# Mutating a minibinder against an Anaerostipes rhamnosivorans protein

The surface covered by the binder ran from a largely hydrophobic helix face, across exposed strands, to loops rich in aromatic and acidic side chains. It belonged to an Anaerostipes rhamnosivorans protein annotated "Regulation of the bltD operon", possibly represented here by one domain.

Target sequence: MQKDFSQIEILKTPAQYYIATHSSSADDKIVAIKISELLMHCDKLGIKSPYNIGFLQSAVDIHQGIYDNYLHVYMLFDTPPKKITYTTKPEGHYLYAYHHGHWDTIGETYYKILAYSEEHKLTLGTSFYETTILDELTRSGYDNYETQISVQIMDMDK

Starting 66-residue helical minibinder: PRRRARRALFAFNYFRRHHPDATFSQALLVLFLFLDYLDENGEDVDDEDADEPFEEIIREVLGAAQ

Modelled complex:
Amino acid sequence: MQKDFSQIEILKTPAQYYIATHSSSADDKIVAIKISELLMHCDKLGIKSPYNIGFLQSAVDIHQGIYDNYLHVYMLFDTPPKKITYTTKPEGHYLYAYHHGHWDTIGETYYKILAYSEEHKLTLGTSFYETTILDELTRSGYDNYETQISVQIMDMDK
Amino acid sequence: PRRRARRALFAFNYFRRHHPDATFSQALLVLFLFLDYLDENGEDVDDEDADEPFEEIIREVLGAAQ
């Protein structure tokens, strides 16, 4: 049996803050409407995020092999956004994994995280943070898509 | 359909990063025009196969703002 954990790292991450949507459906147009509603609301309040918008994936779904339940889009901040209800992404140790290429295979990266956690007897948090990294490499033609997936390691934060 | 949500978010993030001076209205128009393109072409679109149509949509949206 071959285990490849070369793309996994554990980093202590300072507290961050996010605003998430809730969609009744993972349909792409419904998700796009929720993105537009979030952005228009933030624009009206003068709130801006320095980060790409991403997906919050439920640990329940991930453990069941469901990687495409797009019910929550999140906008991330390094300081608490004002005038709006936010959720704290706690300071702590996070497992980071990077998925290269098409999302049809993203389940392999989620599985690597679960396999790593099982082998090292780690307790993972309830939310997986999935964010596509967009950069100038697409214009250079070498690395097209990179998706960062992270989850808190609960038994390292005491 | 489920695959398209990630493609839509990728396209939106890409547009915002490469055209930071664009308005929210322009970004939303690009997003929905790209979703319409995907509907019309019906299938999964590889990242590189989508780049040219996506760049054309961007040019059209930004050009119309002149």

All structures and binding effects described here were inferred by computation, not observed. Mutations were always in the binder, and the residues named as their contacts belong to the target. Each mutant was compared with the parent sequence, the best design up to that point.

## 1. Positions 10 and 12

The mutations were phenylalanine 10 to isoleucine and phenylalanine 12 to arginine, in the first helix. Phe10 had touched target Trp103, Thr132 and Tyr145, and Phe12 Leu39 and Ile53. The mutant was far less likely to bind, by the model, and could not be placed reliably. A charge beside hydrophobic residues may have been costly, but neither mutation was isolated.

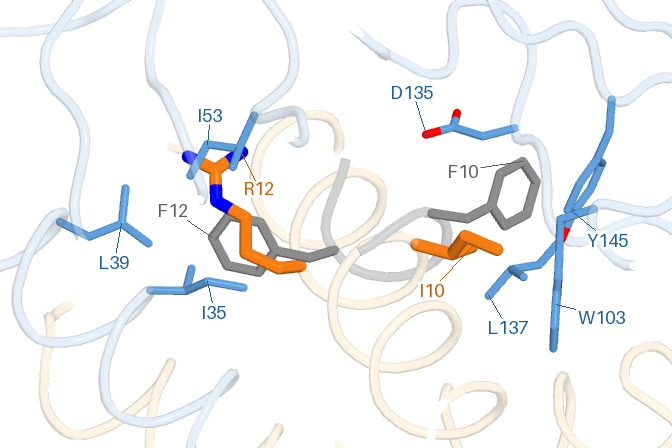
Phenylalanine 10 to isoleucine and phenylalanine 12 to arginine near Trp103 and Leu39, with old side chains gray, new ones orange and target residues blue. Dashes in these pictures mark polar contacts in a single prediction; a bond that most other predictions lack is treated as absent in the text.

## 2. Position 24

Phenylalanine 24 to valine replaced a second-helix ring resting on target Leu39 and Asp43. This was predicted to stabilize the complex and was carried forward. Valine kept both contacts, and binder Asp47 reached Tyr142. The smaller side chain perhaps let the binder settle better.

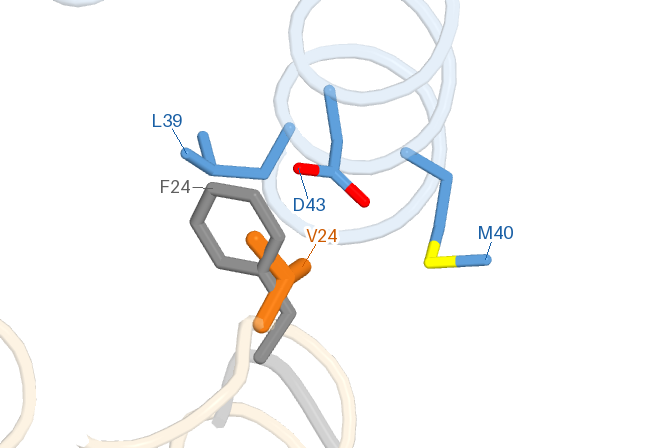
Phenylalanine 24 to valine, beside target Leu39, Met40 and Asp43.

## 3. Positions 3 and 5

Arginine 3 to methionine came with alanine 5 to lysine. Arg3 had grazed target Asp104, while Ala5 lay against Asp28 and Tyr70. The pair was predicted to destabilize the complex. Met3 met Trp103, and Lys5 spread over more surface and hydrogen-bonded to the Ala26 backbone, so the contacts did not explain the loss.

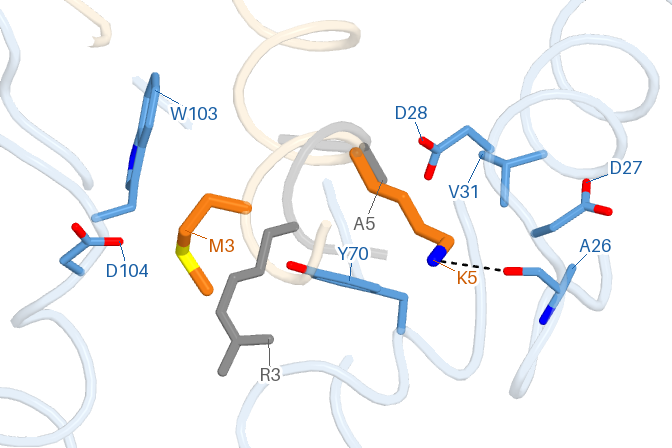
Alanine 5 to lysine and arginine 3 to methionine, near target Asp28 and Trp103.

## 4. Position 13

Asparagine 13 to phenylalanine changed a first-helix residue that touched target Asn52 and hydrogen-bonded to the Ile53 backbone. By the model, binding became far less likely. No dependable arrangement emerged, plausibly because a bulky ring cannot satisfy an exposed backbone group as a small amide can.

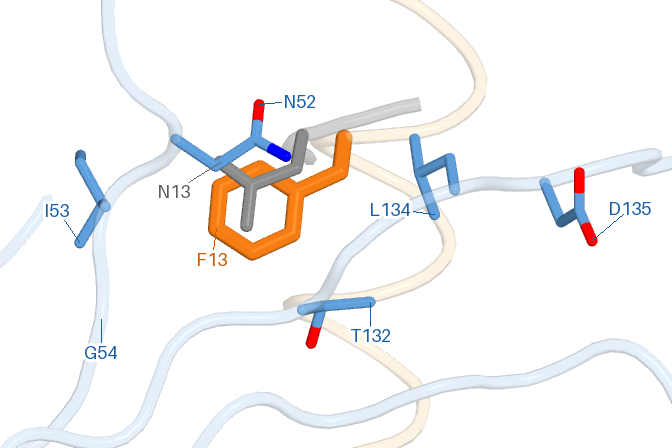
Asparagine 13 to phenylalanine, with target Asn52 and Ile53.

## 5. Position 2

Arginine 2 to lysine altered a loop residue that touched target Ala26 and formed a salt bridge with Asp68. Predicted stability was essentially unchanged, and the parent sequence stayed. Lys2 lay against Asp68 without the bridge, and its backbone hydrogen bond to Tyr70 may have compensated.

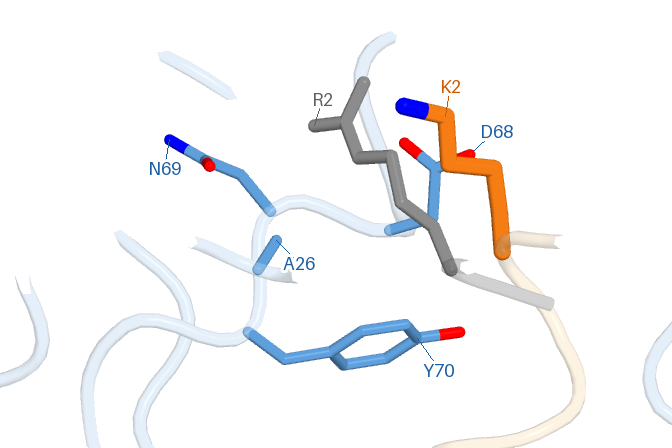
Arginine 2 to lysine, near target Asp68 and Tyr70.

## 6. Positions 4, 5, 7 and 18

This mutant combined arginine 4 to tyrosine, alanine 5 to proline, arginine 7 to methionine and histidine 18 to arginine. Arg4 had touched target Asp28, Ala5 Asp28 and Tyr70, and Arg7 Trp103; His18 had no regular partner. It was about as likely to bind as the parent sequence, by the model. Pro5 preserved alanine's contacts and Met7 added Tyr142, possibly offsetting Tyr4's looser contact and the loss of binder Arg2's salt bridge.

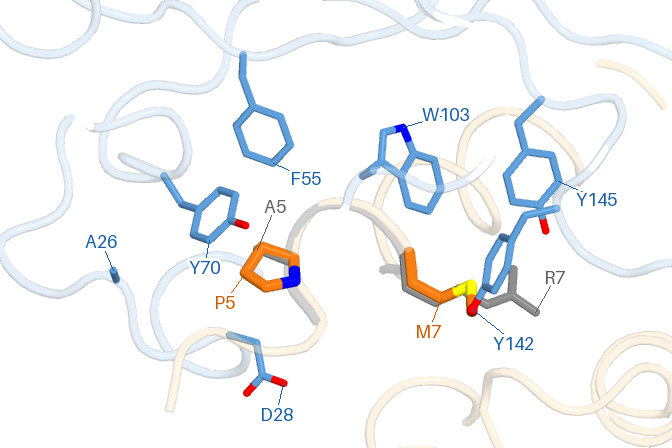
Alanine 5 to proline and arginine 7 to methionine, near target Tyr70 and Trp103.

## 7. Positions 5, 6, 12 and 52

The mutations were alanine 5 to serine, arginine 6 to glutamine, phenylalanine 12 to alanine and, away from the interface, glutamate 52 to lysine. Arg6 had lain among target Phe55, Tyr70, Trp103 and Ile106, hydrogen-bonding to Tyr70 and the Tyr67 backbone and pairing with Glu130. Predicted stability hardly moved. Gln6 kept only Tyr70 and Trp103, but Ser5 bonded to the Ala26 backbone, and binder Leu9 and Arg16 took over Phe12's former partners, which may have compensated.

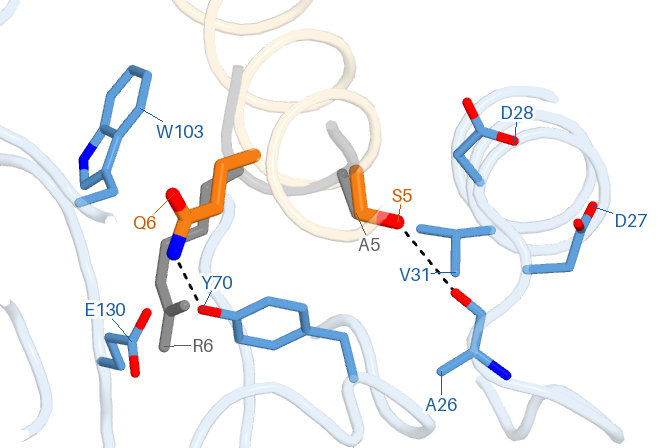
Arginine 6 to glutamine and alanine 5 to serine, near target Tyr70 and Ala26.

## 8. Positions 12 and 47

Phenylalanine 12 to tyrosine accompanied aspartate 47 to serine. Phe12 had covered target Ile35, Leu39 and Ile53, while Asp47, in the third helix, touched Tyr142 and Tyr145. The model found binding about equally likely. Tyr12 retained Leu39 and Ile53 and Ser47 disengaged, suggesting that the lost contacts mattered little.

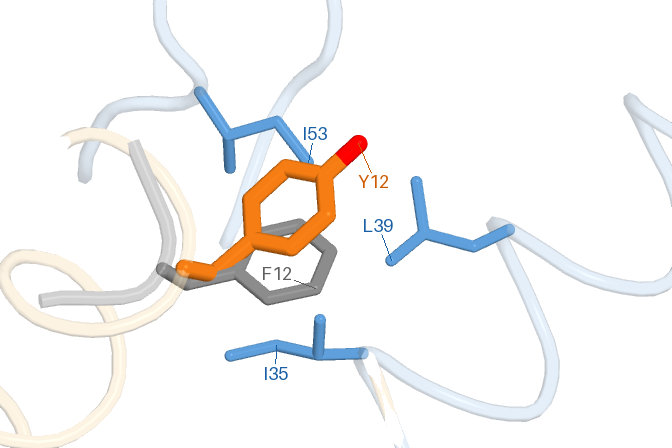
Phenylalanine 12 to tyrosine, beside target Ile35, Leu39 and Ile53.

## 9. Positions 6 and 52

Arginine 6 to lysine, in the aromatic pocket by target Glu130, came with glutamate 52 to glutamine, outside the interface. Together they were predicted to destabilize the complex. Lys6 kept the salt bridge but lost Ile106 and the Tyr67 backbone, and the binder shifted. Charge alone apparently did not replace arginine's flat group of several hydrogen-bond donors.

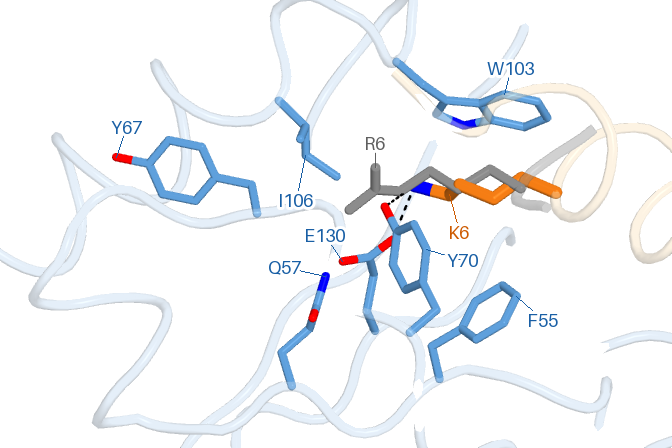
Arginine 6 to lysine, among target Tyr67, Tyr70 and Glu130.

## 10. Position 35

Leucine 35 to methionine changed a second-helix contact with target Asp28. It was predicted neither to stabilize nor to destabilize the complex appreciably. Met35 touched the same residue, as might be expected of a similarly sized hydrophobic side chain.

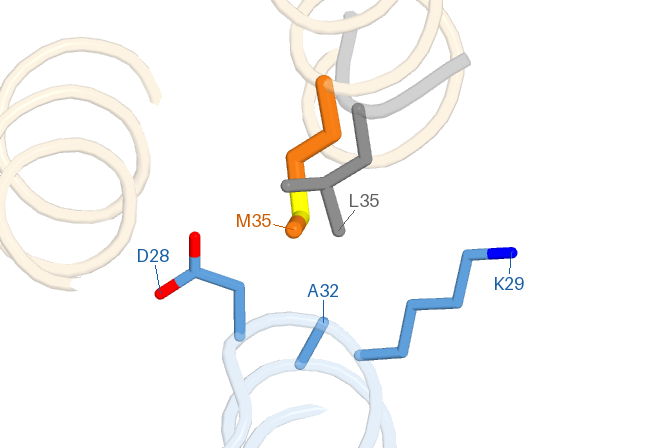
Leucine 35 to methionine, near target Asp28 and Lys29.

## 11. Positions 6 and 10

Arginine 6 to histidine and phenylalanine 10 to histidine replaced two neighbors of target Trp103. This mutant was less likely to bind, by the model. His6 hydrogen-bonded to Tyr70 and Glu130 but lost the salt bridge, Tyr67 and Ile106; His10 traded Thr132 and Leu137 for Asp135 and the Glu136 backbone. A poorly filled pocket was a possible cause, though either mutation could have contributed.

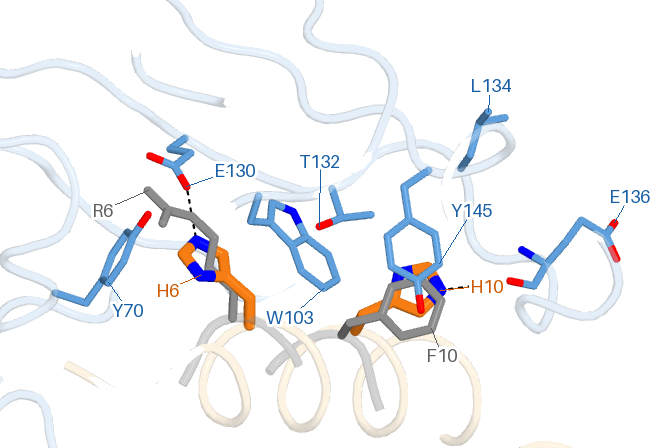
Arginine 6 and phenylalanine 10 to histidine, near target Trp103 and Glu130.

## 12. Positions 6, 46, 51 and 52

Arginine 6 to glycine joined aspartate 46 to asparagine, aspartate 51 to glutamine and glutamate 52 to leucine. Apart from Arg6 in its pocket, only Asp51 had reached the target, brushing Leu137, Thr138 and Tyr145. The set was predicted to destabilize the complex. The binder shifted, and new hydrogen bonds from Asn46 to His102 and Gln51 to Thr138 seemingly could not repay emptying the pocket.

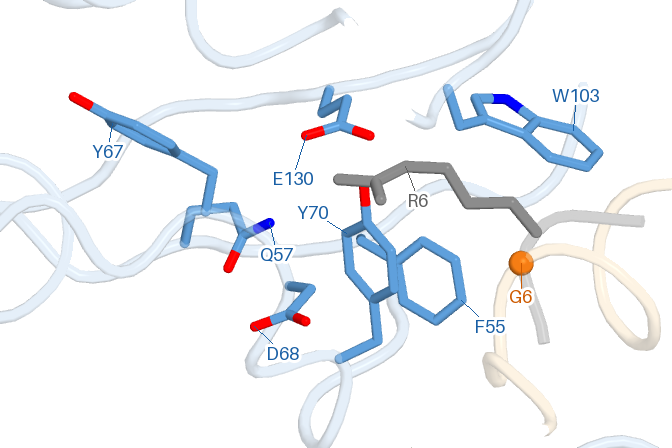
Arginine 6 to glycine, among target Phe55, Tyr70 and Trp103.

## 13. Positions 2, 10, 47 and 55

The mutations were arginine 2 to lysine, phenylalanine 10 to arginine, aspartate 47 to proline and glutamate 55 to leucine. Former partners included target Asp68, Trp103, Tyr142 and Leu137, respectively. Modelled likelihood of binding stayed about level. Arg10 held Trp103 and Tyr145, while Pro47 and Leu55 made no lasting contact, suggesting that position 10 did not require a ring.

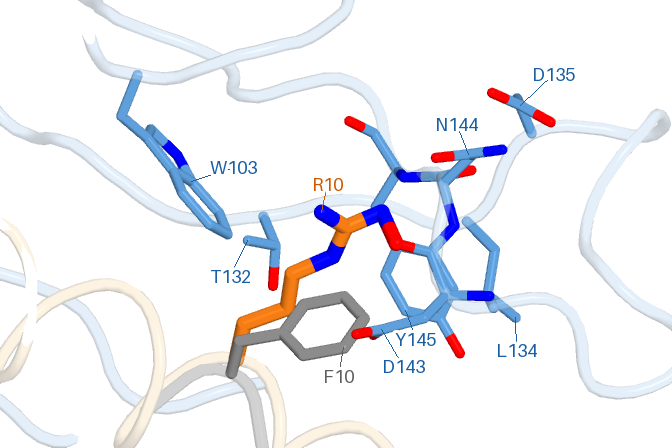
Phenylalanine 10 to arginine, near target Trp103 and Tyr145.

## 14. Positions 5 and 10

Alanine 5 to proline was paired with phenylalanine 10 to arginine. Ala5 had touched target Asp28 and Tyr70, and Phe10 Trp103, Thr132, Leu137 and Tyr145. The pair was predicted to stabilize the complex, and the mutant became the parent sequence. Pro5 kept both contacts, while Arg10 reached Asp135 and hydrogen-bonded to Tyr145. Proline may have steadied the helix start and arginine suited the acidic loop, but each had also appeared in a neutral mutant, so neither earned sole credit.

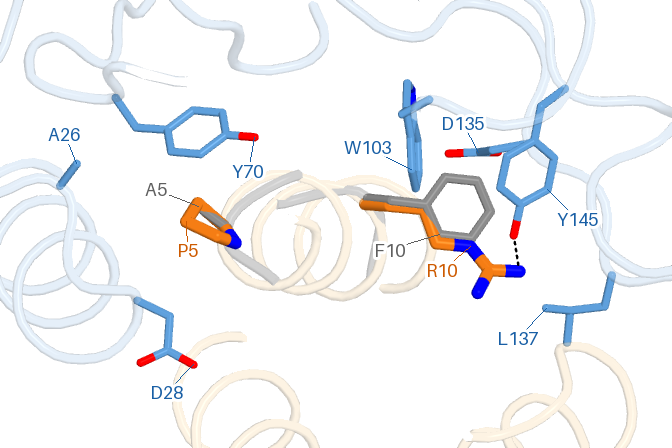
Phenylalanine 10 to arginine and alanine 5 to proline, near target Tyr145 and Tyr70.

## 15. Positions 3, 8, 12 and 47

This mutant carried arginine 3 to aspartate, alanine 8 to isoleucine, phenylalanine 12 to leucine and aspartate 47 to proline. Arg3 had paired with target Asp104, Ala8 had lacked a partner, Phe12 had covered Ile35, Leu39 and Ile53, and Asp47 had bonded to Tyr142. Binding was more likely, by the model, and all four were carried forward. Asp3 touched Trp103, Ile8 Ala32, Leu12 Leu39, and Pro47 Gly141 and Tyr142. Hydrophobic packing may have improved, since binder Leu28 and Phe32 also gained contacts along the target helix.

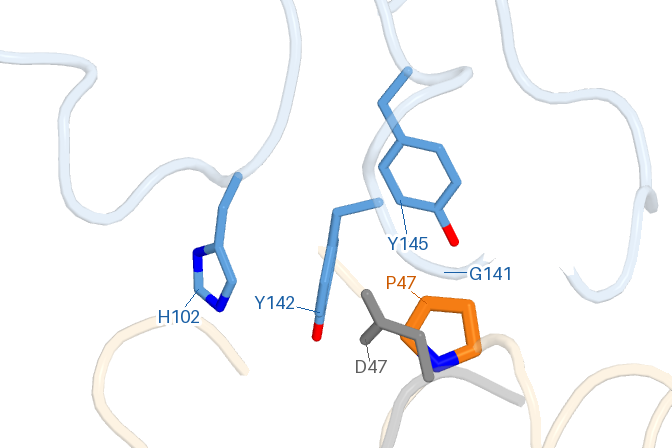
Aspartate 47 to proline, beside target Gly141 and Tyr142.

## 16. Positions 4, 10, 14 and 28

The mutations were arginine 4 to valine, arginine 10 to valine, tyrosine 14 to glutamine and leucine 28 to glutamate. Arg4 had paired with target Asp28, Arg10 and Tyr14 had engaged the loop around Glu136, and Leu28 had covered Ser36, Leu39 and Met40. Predicted stability was little changed. Val10 lay against Trp103 and Thr132, and Glu28 hydrogen-bonded to Ser36, perhaps balancing the lost polar contacts.

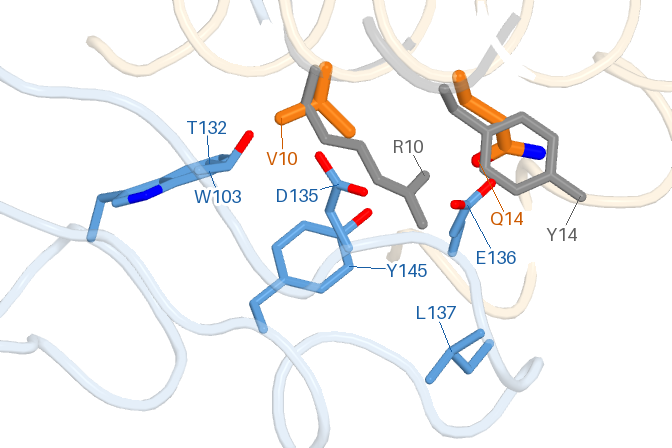
Arginine 10 to valine and tyrosine 14 to glutamine, near target Trp103 and Glu136.

## 17. Positions 4 and 6

Arginine 4 to methionine and arginine 6 to alanine replaced the salt-bridge partners of target Asp28 and Glu130. The prediction was a destabilized complex. Met4 still touched Asp28, but Ala6 reached only Tyr70 and Trp103. Position 6 was the likelier cause, since mutant 16 had tolerated losing Arg4.

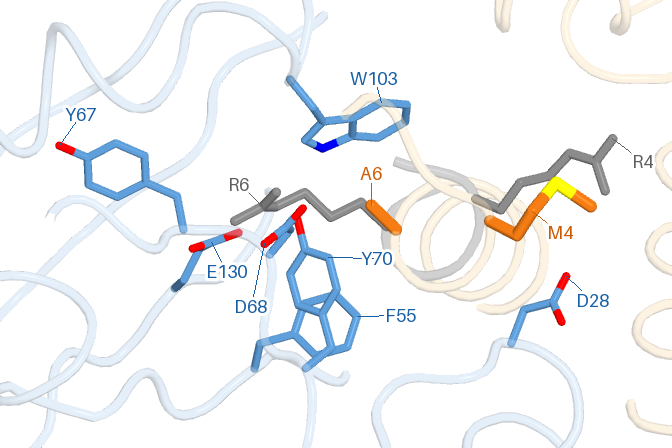
Arginine 6 to alanine and arginine 4 to methionine, near target Glu130 and Asp28.

## 18. Positions 2, 13, 17 and 55

Arginine 2 to lysine joined asparagine 13 to phenylalanine, arginine 17 to leucine and glutamate 55 to lysine. Arg2 and Asn13 had hydrogen-bonded to target Tyr70 and Ile53, respectively; Arg17 had paired with Asp135 and Glu136, and Glu55 with Arg139. The combination was predicted to destabilize the complex severely. The binder shifted, those salt bridges vanished, and Phe13 left Ile53 for Thr132 and Leu134. Mutant 4 suggested that Phe13 alone could account for this.

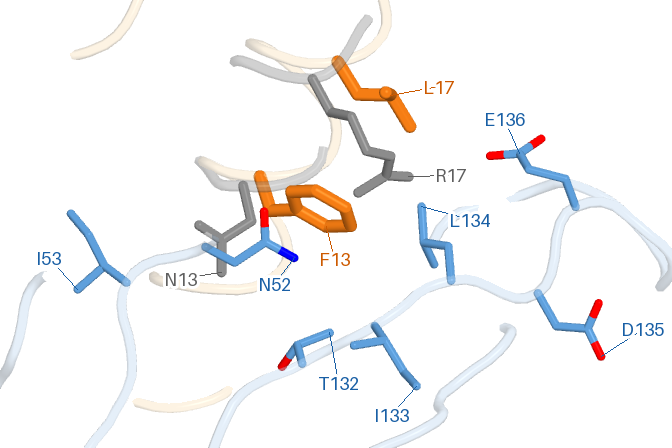
Asparagine 13 to phenylalanine and arginine 17 to leucine, near target Ile53 and Asp135.

## The resulting design and what the predictions favored

Mutant 15 was the best design, far more likely to bind than the start, by the model, and with a confidently predicted interface. It had acquired Asp3, Pro5, Ile8, Arg10, Leu12, Val24 and Pro47.

Final sequence: PRDRPRRILRALNYFRRHHPDATVSQALLVLFLFLDYLDENGEDVDPEDADEPFEEIIREVLGAAQ

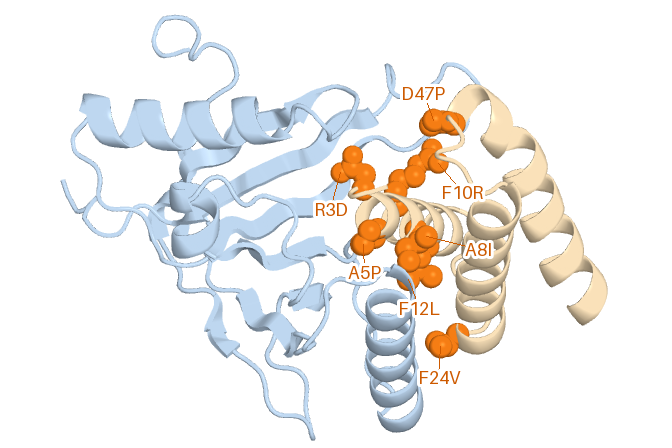
The final complex, with the target pale blue, the binder pale orange and side chains differing from the start as orange spheres.

The predictions favored a first helix with two polar anchors: Arg6, reaching through the target's aromatic pocket to Glu130, and Asn13, bonding to the target's Ile53 backbone. Between them, binder Leu9 covered target Ile53, Gly54 and Phe55, though it was never varied. Binder Arg10 and Arg17 suited the target's acidic loop, although valine at 10 was tolerated in one combination.

Along the target helix, the predictions favored aliphatic side chains: valine over phenylalanine at binder position 24, the only gain isolated, along with Ile8 and Leu12. Those two, like the prolines near helix starts at 5 and 47, were supported only in combination.

The predictions argued most strongly against phenylalanine at 13, and against isoleucine at 10 together with arginine at 12. They also favored keeping Arg6: mutants with lysine, histidine, glycine or alanine there all lost ground, and only glutamine, accompanied by other mutations, broke even.